Nanobody design against a helix-turn-helix protein from Pseudomonadota

This site asks a binder to handle two kinds of surface at once: helices that present mostly hydrophobic side chains alongside a glutamate, and a loop in which aliphatic residues are interspersed with lysine and arginine. Covering the nonpolar parts means working close to charged groups that need water or a polar partner. The target is a helix-turn-helix domain-containing protein from Pseudomonadota, and the binder is a nanobody. All structures and effects on binding described here are computed predictions, not laboratory measurements.

Target sequence: MNRNKTKTSINAPDWHRAQIQCALRMKGYSLAQLSREYGLSSGTLANALSKPWLKGELIIAMKIGIPPEKIWPSRYYDDEKPVKRILRKVY

Starting nanobody: AVQLQASGGGFVQPGGSLRLSCAASGFDFTTIYDGWFRQAPGKEREFVSAINRGFGTTYYADSVKGRFTISRDNSKNTVYLQMNSLRAEDTATYYCARSNIVILGGVFEVSDFAVWGQGTQVTVSS

A model of the two together, with the target as the first chain:
Amino acid sequence: MNRNKTKTSINAPDWHRAQIQCALRMKGYSLAQLSREYGLSSGTLANALSKPWLKGELIIAMKIGIPPEKIWPSRYYDDEKPVKRILRKVY
Amino acid sequence: AVQLQASGGGFVQPGGSLRLSCAASGFDFTTIYDGWFRQAPGKEREFVSAINRGFGTTYYADSVKGRFTISRDNSKNTVYLQMNSLRAEDTATYYCARSNIVILGGVFEVSDFAVWGQGTQVTVSS
Repeated sequence: MNRNKTKTSINAPDWHRAQIQCALRMKGYSLAQLSREYGLSSGTLANALSKPWLKGELIIAMKIGIPPEKIWPSRYYDDEKPVKRILRKVY
Repeated sequence: AVQLQASGGGFVQPGGSLRLSCAASGFDFTTIYDGWFRQAPGKEREFVSAINRGFGTTYYADSVKGRFTISRDNSKNTVYLQMNSLRAEDTATYYCARSNIVILGGVFEVSDFAVWGQGTQVTVSS
């Protein structure tokens, strides 16, 4: 799998929401379209751009083709140490 | 709850092949990785292979690269480990497991996996 040519260090700033939306659009997606594809209301995936939400982050990252810790380093590292991000169990 | 069932182990001669299967019962929307670990008698359980469910990226321990292939069949909720060119040192109990955490740097540890299957024995002997 080919990676995006842009590389992000653990100290790099998070991608701006405009960058994320542009990357999705270049792949043929909008946030509203992806929200509906995953059974969510049209505005729901945009919440991942505003605040930490692992499920939304994984969806967006998968469609862009870049690991989520490279898009949002601040959400996956604290003072250069990995933060454990846990996808919530459903029971 | 999700339960994992590993199968496909057995006796095989050096150079032979086996295909392990790990079937899951029930849906699990929190799994990020499916993985395989193995444990030989007197040794610690060690990482063998993993697959990222979303990206499809595969990971292998150096000792198995080029010989083992991990794959997933979403329609059967089953993960496979194709083991080719088997060697005596591959003899172990093989465990499948699932992780619900983001694993950075591609380093997979036993403690990263929350759900484990029963082991299946692989014995490589002349």

Numbering runs sequentially along each chain and follows no antibody scheme. In the starting design, CDR3 lies along the target's loop, with backbone hydrogen bonds from binder Asn100 and Val102 to target Leu87 and Arg85, respectively. CDR1 meets the loop around Leu87, and Phe55 of CDR2 rests against the target between Ala61 and Pro68. Each design is built on and compared with the working design, the best so far.

The first design makes the change Ile103→Val in CDR3, where isoleucine has no stable contact with the target. Predicted binding is essentially unchanged. Valine finds no partner either, and Ile103 stays.

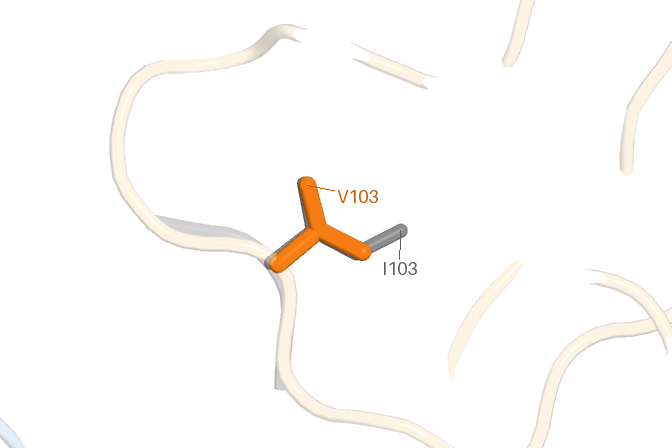
Ile103→Val is shown with the old side chain in gray and the new in orange; target residues, blue in close-ups, are too distant to appear. Each close-up shows one of several predicted models, with close polar atoms joined by dashes; the text counts only contacts that most of the models share.

Phe29→Glu replaces a CDR1 ring that only grazes target Leu87. Predicted binding is improved, and Glu29 enters the working design. Glutamate also just brushes Leu87, so the contacts do not explain the gain. Removing a poorly buried aromatic ring may help, as might a negative charge near the basic loop.

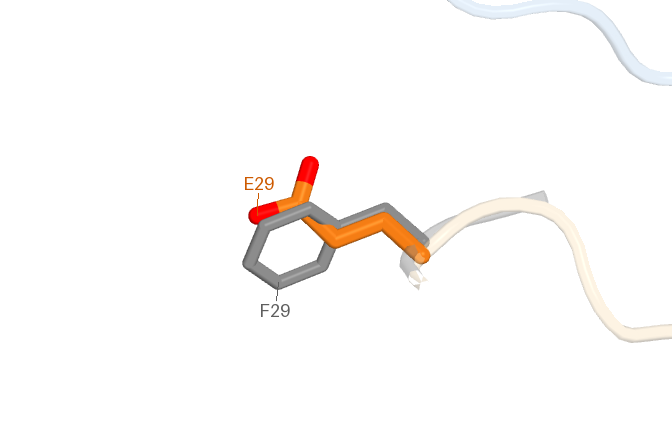
Phe29→Glu is shown with no target residue near enough to draw.

In CDR3, Val102→Tyr alters a residue that touches target Leu54, Tyr76 and Arg85. Predicted binding is greatly improved, and the change is carried forward. Tyrosine keeps Leu54, Tyr76 and the backbone bond to Arg85, reaches target Leu58, Pro68 and Glu69, and hydrogen bonds to Glu69. The ring probably fills a hydrophobic recess that valine leaves partly empty, while also offering the glutamate a polar partner.

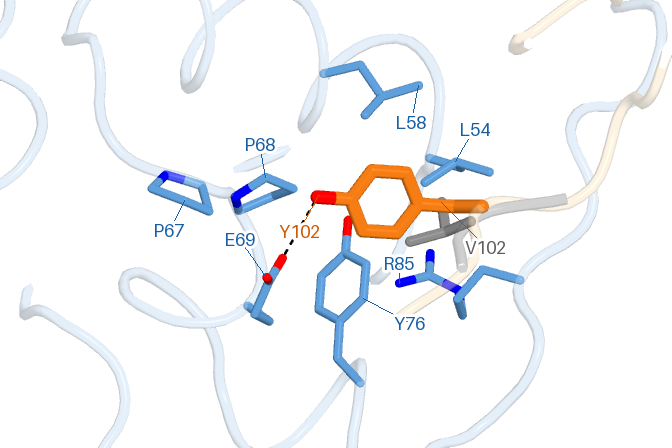
Val102→Tyr is shown among target Leu54, Leu58, Pro68, Glu69, Tyr76 and Arg85.

Two residues along, Leu104→Pro replaces a side chain now lying against target Glu69, Tyr76, Tyr77 and Pro82. The result is improved predicted binding, so Pro104 joins the working design. Proline retains those neighbors and adds target Val83, while binder Ile103 and Asp112 come into contact with target Lys84. Its constrained backbone may hold CDR3 in a better-fitting shape.

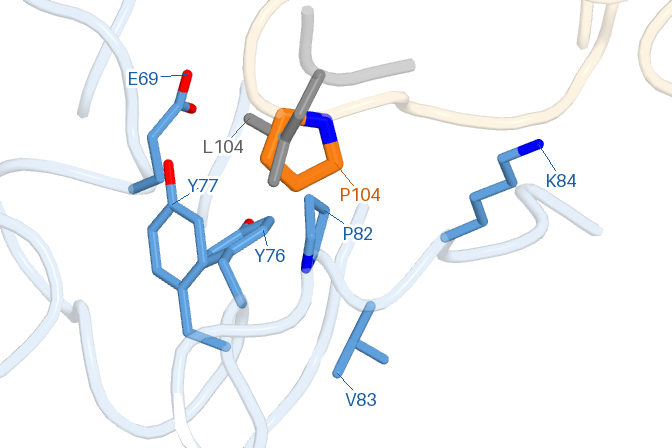
Leu104→Pro is shown with target Glu69, Tyr76, Tyr77, Pro82, Val83 and Lys84.

Arg53→Val removes a CDR2 charge that makes no lasting contact with the target. This leaves predicted binding about the same. Valine is likewise out of contact, suggesting that the position contributes little directly, and Arg53 remains.

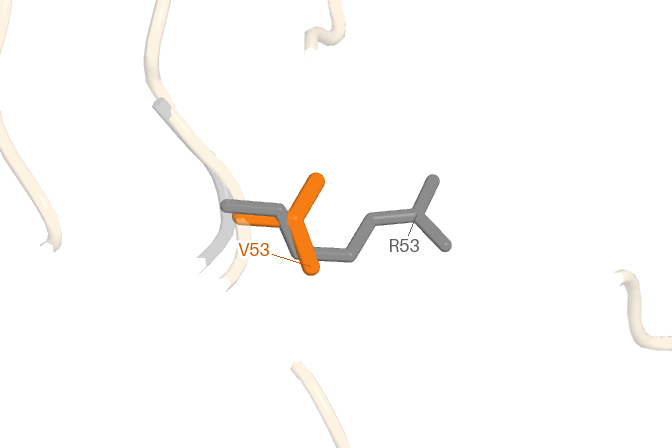
Arg53→Val is shown without target residues, as none lies nearby.

Gly105→Tyr puts a large ring where CDR3 only skims target Glu69. Predicted binding is reduced, and glycine is kept. The tyrosine meets target Pro82, but binder Pro104 loses target Tyr77. The loop may need glycine's small size or backbone freedom to seat the neighboring proline.

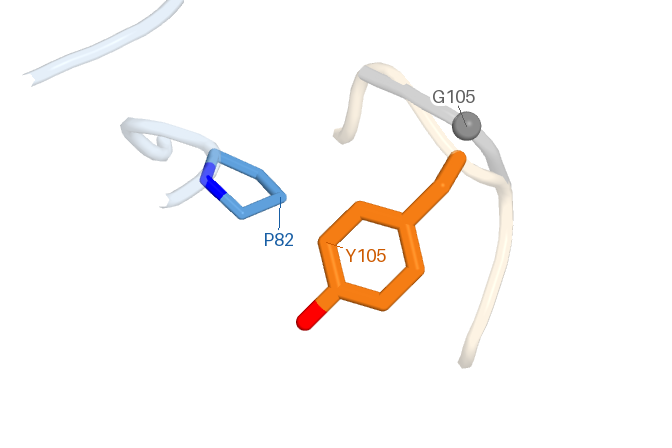
Gly105→Tyr is shown beside target Pro82.

Tyr102→Arg exchanges the CDR3 ring that sits among target Leu54, Leu58, Pro68 and Tyr76 and hydrogen bonds to Glu69. Predicted binding is sharply reduced, so Tyr102 stays. Arginine forms a salt bridge with Glu69 and keeps Pro68, Tyr76 and the backbone bond, but loses both leucines. Binder Pro104 also loses target Val83, although Phe55 gains target Gly65 and Ile66. Taken with valine, this suggests that filling the hydrophobic recess matters more than pairing charges with Glu69.

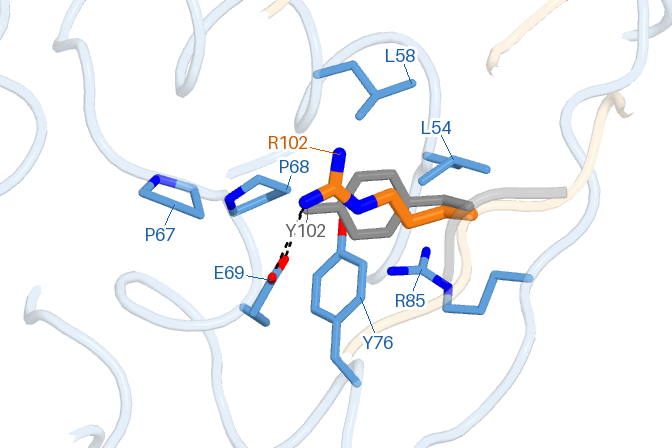
Tyr102→Arg is shown among target Leu54, Leu58, Pro68, Glu69, Tyr76 and Arg85.

Ile101→Val shortens a CDR3 side chain that rests on target Lys84 and Ile86. Predicted binding is practically unchanged, and isoleucine is retained. Valine touches only Lys84, which implies that the Ile86 contact is worth little.

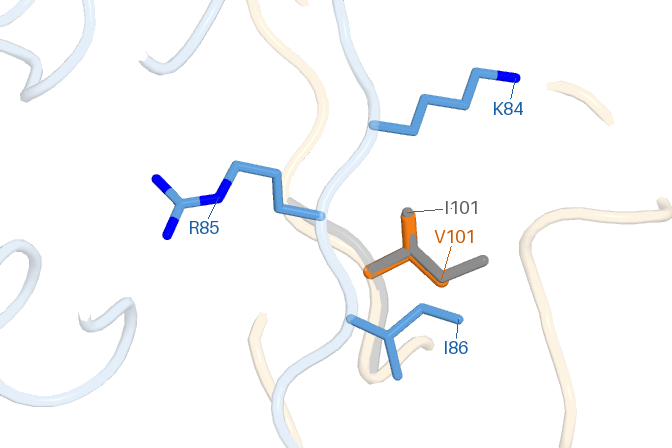
Ile101→Val is shown with target Lys84, Arg85 and Ile86.

Glu29→Pro removes the CDR1 glutamate, which in the current working design forms a salt bridge with target Lys89. Predicted binding holds about level, and Glu29 stays. Proline loses the bridge and makes only glancing contact with target Leu87. The earlier gain here may therefore owe more to removing phenylalanine than to adding a charge.

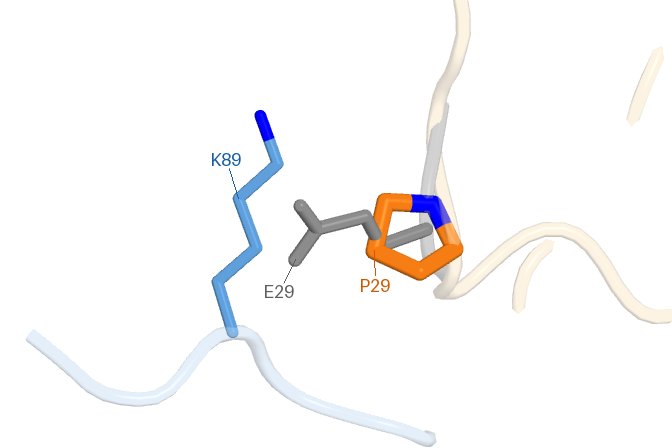
Glu29→Pro is shown beside target Lys89.

Also in CDR1, Ile32→Trp enlarges a residue in contact with target Leu87. This design has reduced predicted binding and is set aside. Tryptophan keeps Leu87 and adds target Leu58 and Met62, and binder Phe55 gains target Ile66. The added contacts do not account for the decline; the bulky ring may crowd the surrounding loops.

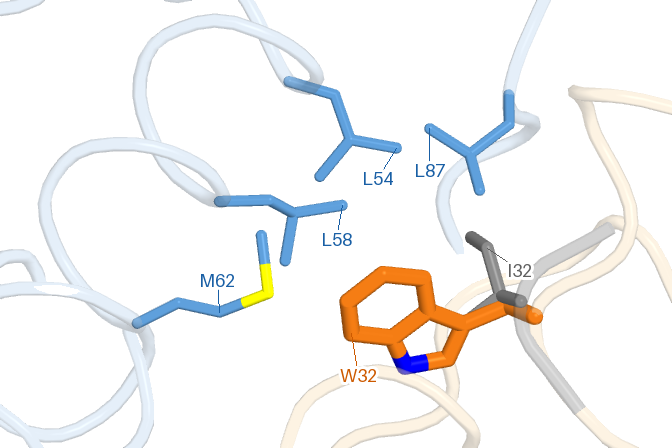
Ile32→Trp is shown with target Leu54, Leu58, Met62 and Leu87.

Thr30→Ser takes a methyl group from a CDR1 residue lying against target Leu87 and Arg88. There is no appreciable change in predicted binding, and threonine remains. Serine holds only Leu87, so the Arg88 contact appears dispensable.

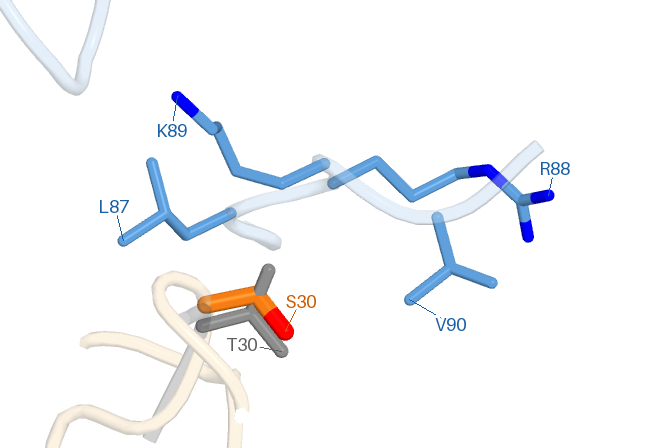
Thr30→Ser is shown with target Leu87, Arg88, Lys89 and Val90.

Thr30→Val swaps the hydroxyl of that threonine, beside target Leu87 and Arg88, for a methyl group. Predicted binding is again about unchanged, and the change is not adopted. Valine touches Leu87 and Lys89, and the hydroxyl seems unnecessary.

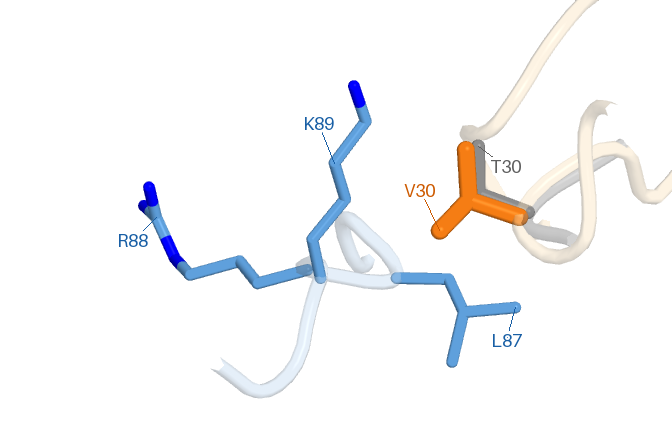
Thr30→Val is shown with target Leu87, Arg88 and Lys89.

Ile32→Tyr places a phenol ring where the CDR1 isoleucine meets target Leu87. Predicted binding is reduced, so Ile32 is kept. Tyrosine contacts target Leu58 in place of Leu87, while binder Phe55 loses target Pro68 and gains Gly65 and Ile66. Since both aromatic replacements fare worse and alter Phe55's contacts, this space probably suits a compact aliphatic residue.

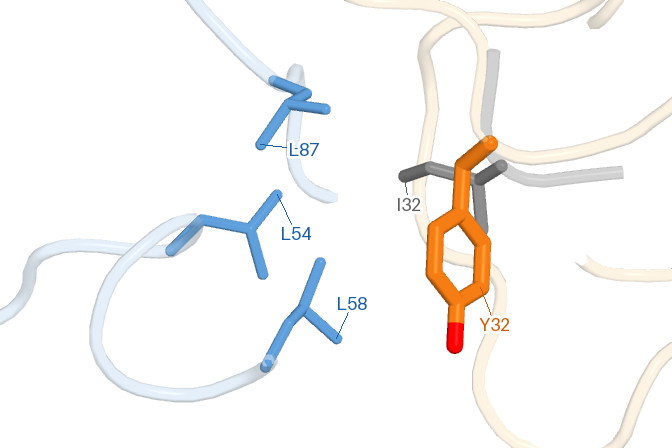
Ile32→Tyr is shown with target Leu54, Leu58 and Leu87.

In CDR2, Gly54→Phe adds a ring where glycine scarcely reaches target Met62. Predicted binding stays much the same, and glycine is retained. Phenylalanine lies against target Leu58, Met62 and Leu87. The contacts do not show why this extra packing brings no benefit, though a backbone cost of replacing glycine could offset it.

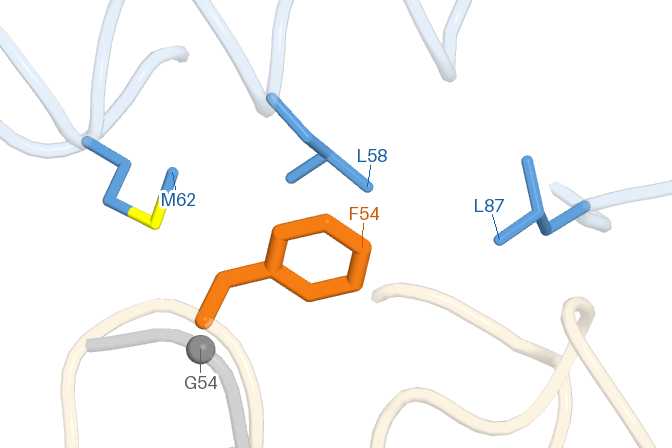
Gly54→Phe is shown with target Leu58, Met62 and Leu87.

Ile101→Tyr enlarges the CDR3 side chain next to target Lys84 and Ile86. The change leaves predicted binding effectively unchanged and is not carried forward. Tyrosine keeps both neighbors and adds target Arg85. With valine also tolerated, the position is probably open enough that size matters little.

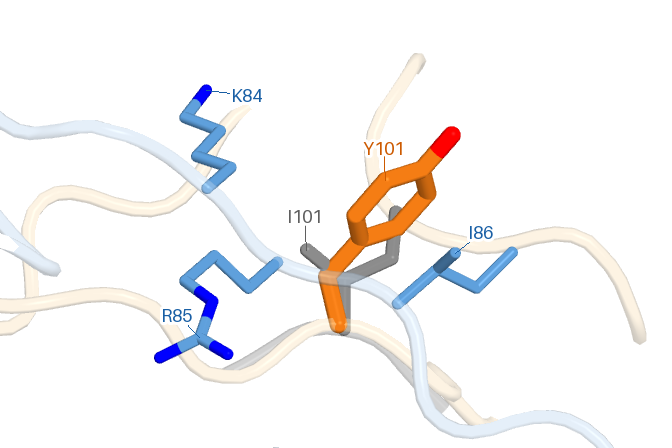
Ile101→Tyr is shown with target Lys84, Arg85 and Ile86.

Thr30→Asp introduces a negative charge where CDR1 touches target Leu87 and Arg88. Predicted binding is about unchanged, and Thr30 stays. Aspartate contacts only Leu87 and forms no salt bridge, while binder Asn100 gains target Ile86. As with serine and valine, a small residue that reaches Leu87 seems sufficient.

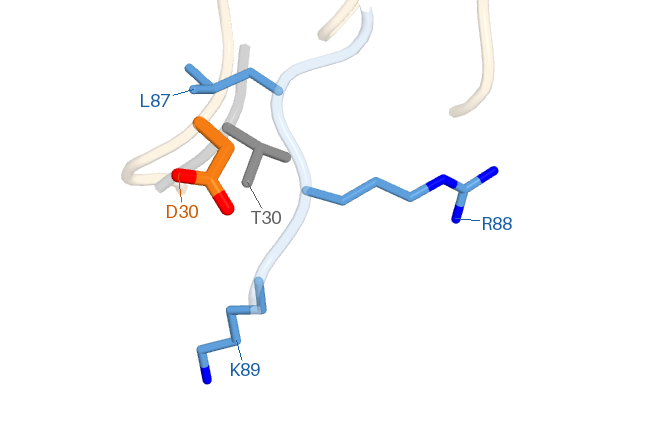
Thr30→Asp is shown with target Leu87, Arg88 and Lys89.

The best design overall combines Phe29→Glu, Val102→Tyr and Leu104→Pro. Its predicted binding is greatly improved over the start, and its interface is modelled with confidence.

Final nanobody: AVQLQASGGGFVQPGGSLRLSCAASGFDETTIYDGWFRQAPGKEREFVSAINRGFGTTYYADSVKGRFTISRDNSKNTVYLQMNSLRAEDTATYYCARSNIYIPGGVFEVSDFAVWGQGTQVTVSS

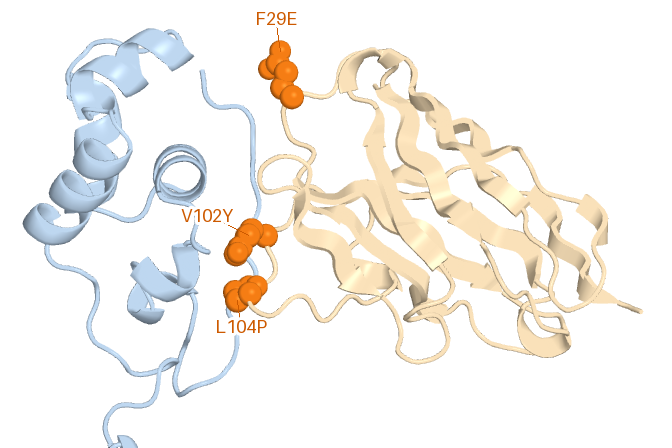
The whole final complex is shown with the target in pale blue, the binder in pale orange and the side chains that differ from the start as orange spheres.

Against this target, the predictions favor a CDR3 that pairs its backbone with target Arg85 and Leu87 and sets Tyr102 among target Leu54, Leu58, Pro68 and Tyr76, with a hydrogen bond to Glu69. They favor proline at binder position 104, against target Tyr76, Tyr77, Pro82 and Val83, followed by glycine at 105. Around this core, the binder's compact Ile32 covers target Leu87, and Phe55 covers target Ala61, Met62, Pro67 and Pro68. Binder Glu109 and Asp112 form salt bridges with target Lys84, though neither they nor Phe55 are tested by substitution. At binder position 29, glutamate and proline serve about equally, and glutamate is preferred to phenylalanine. Positions 30, 53, 54, 101 and 103 accept the replacements tried without clear gain. The predictions disfavor arginine or a small valine at 102, large aromatic rings at 32 and tyrosine at 105, and they do not reliably reward an extra contact or salt bridge on its own.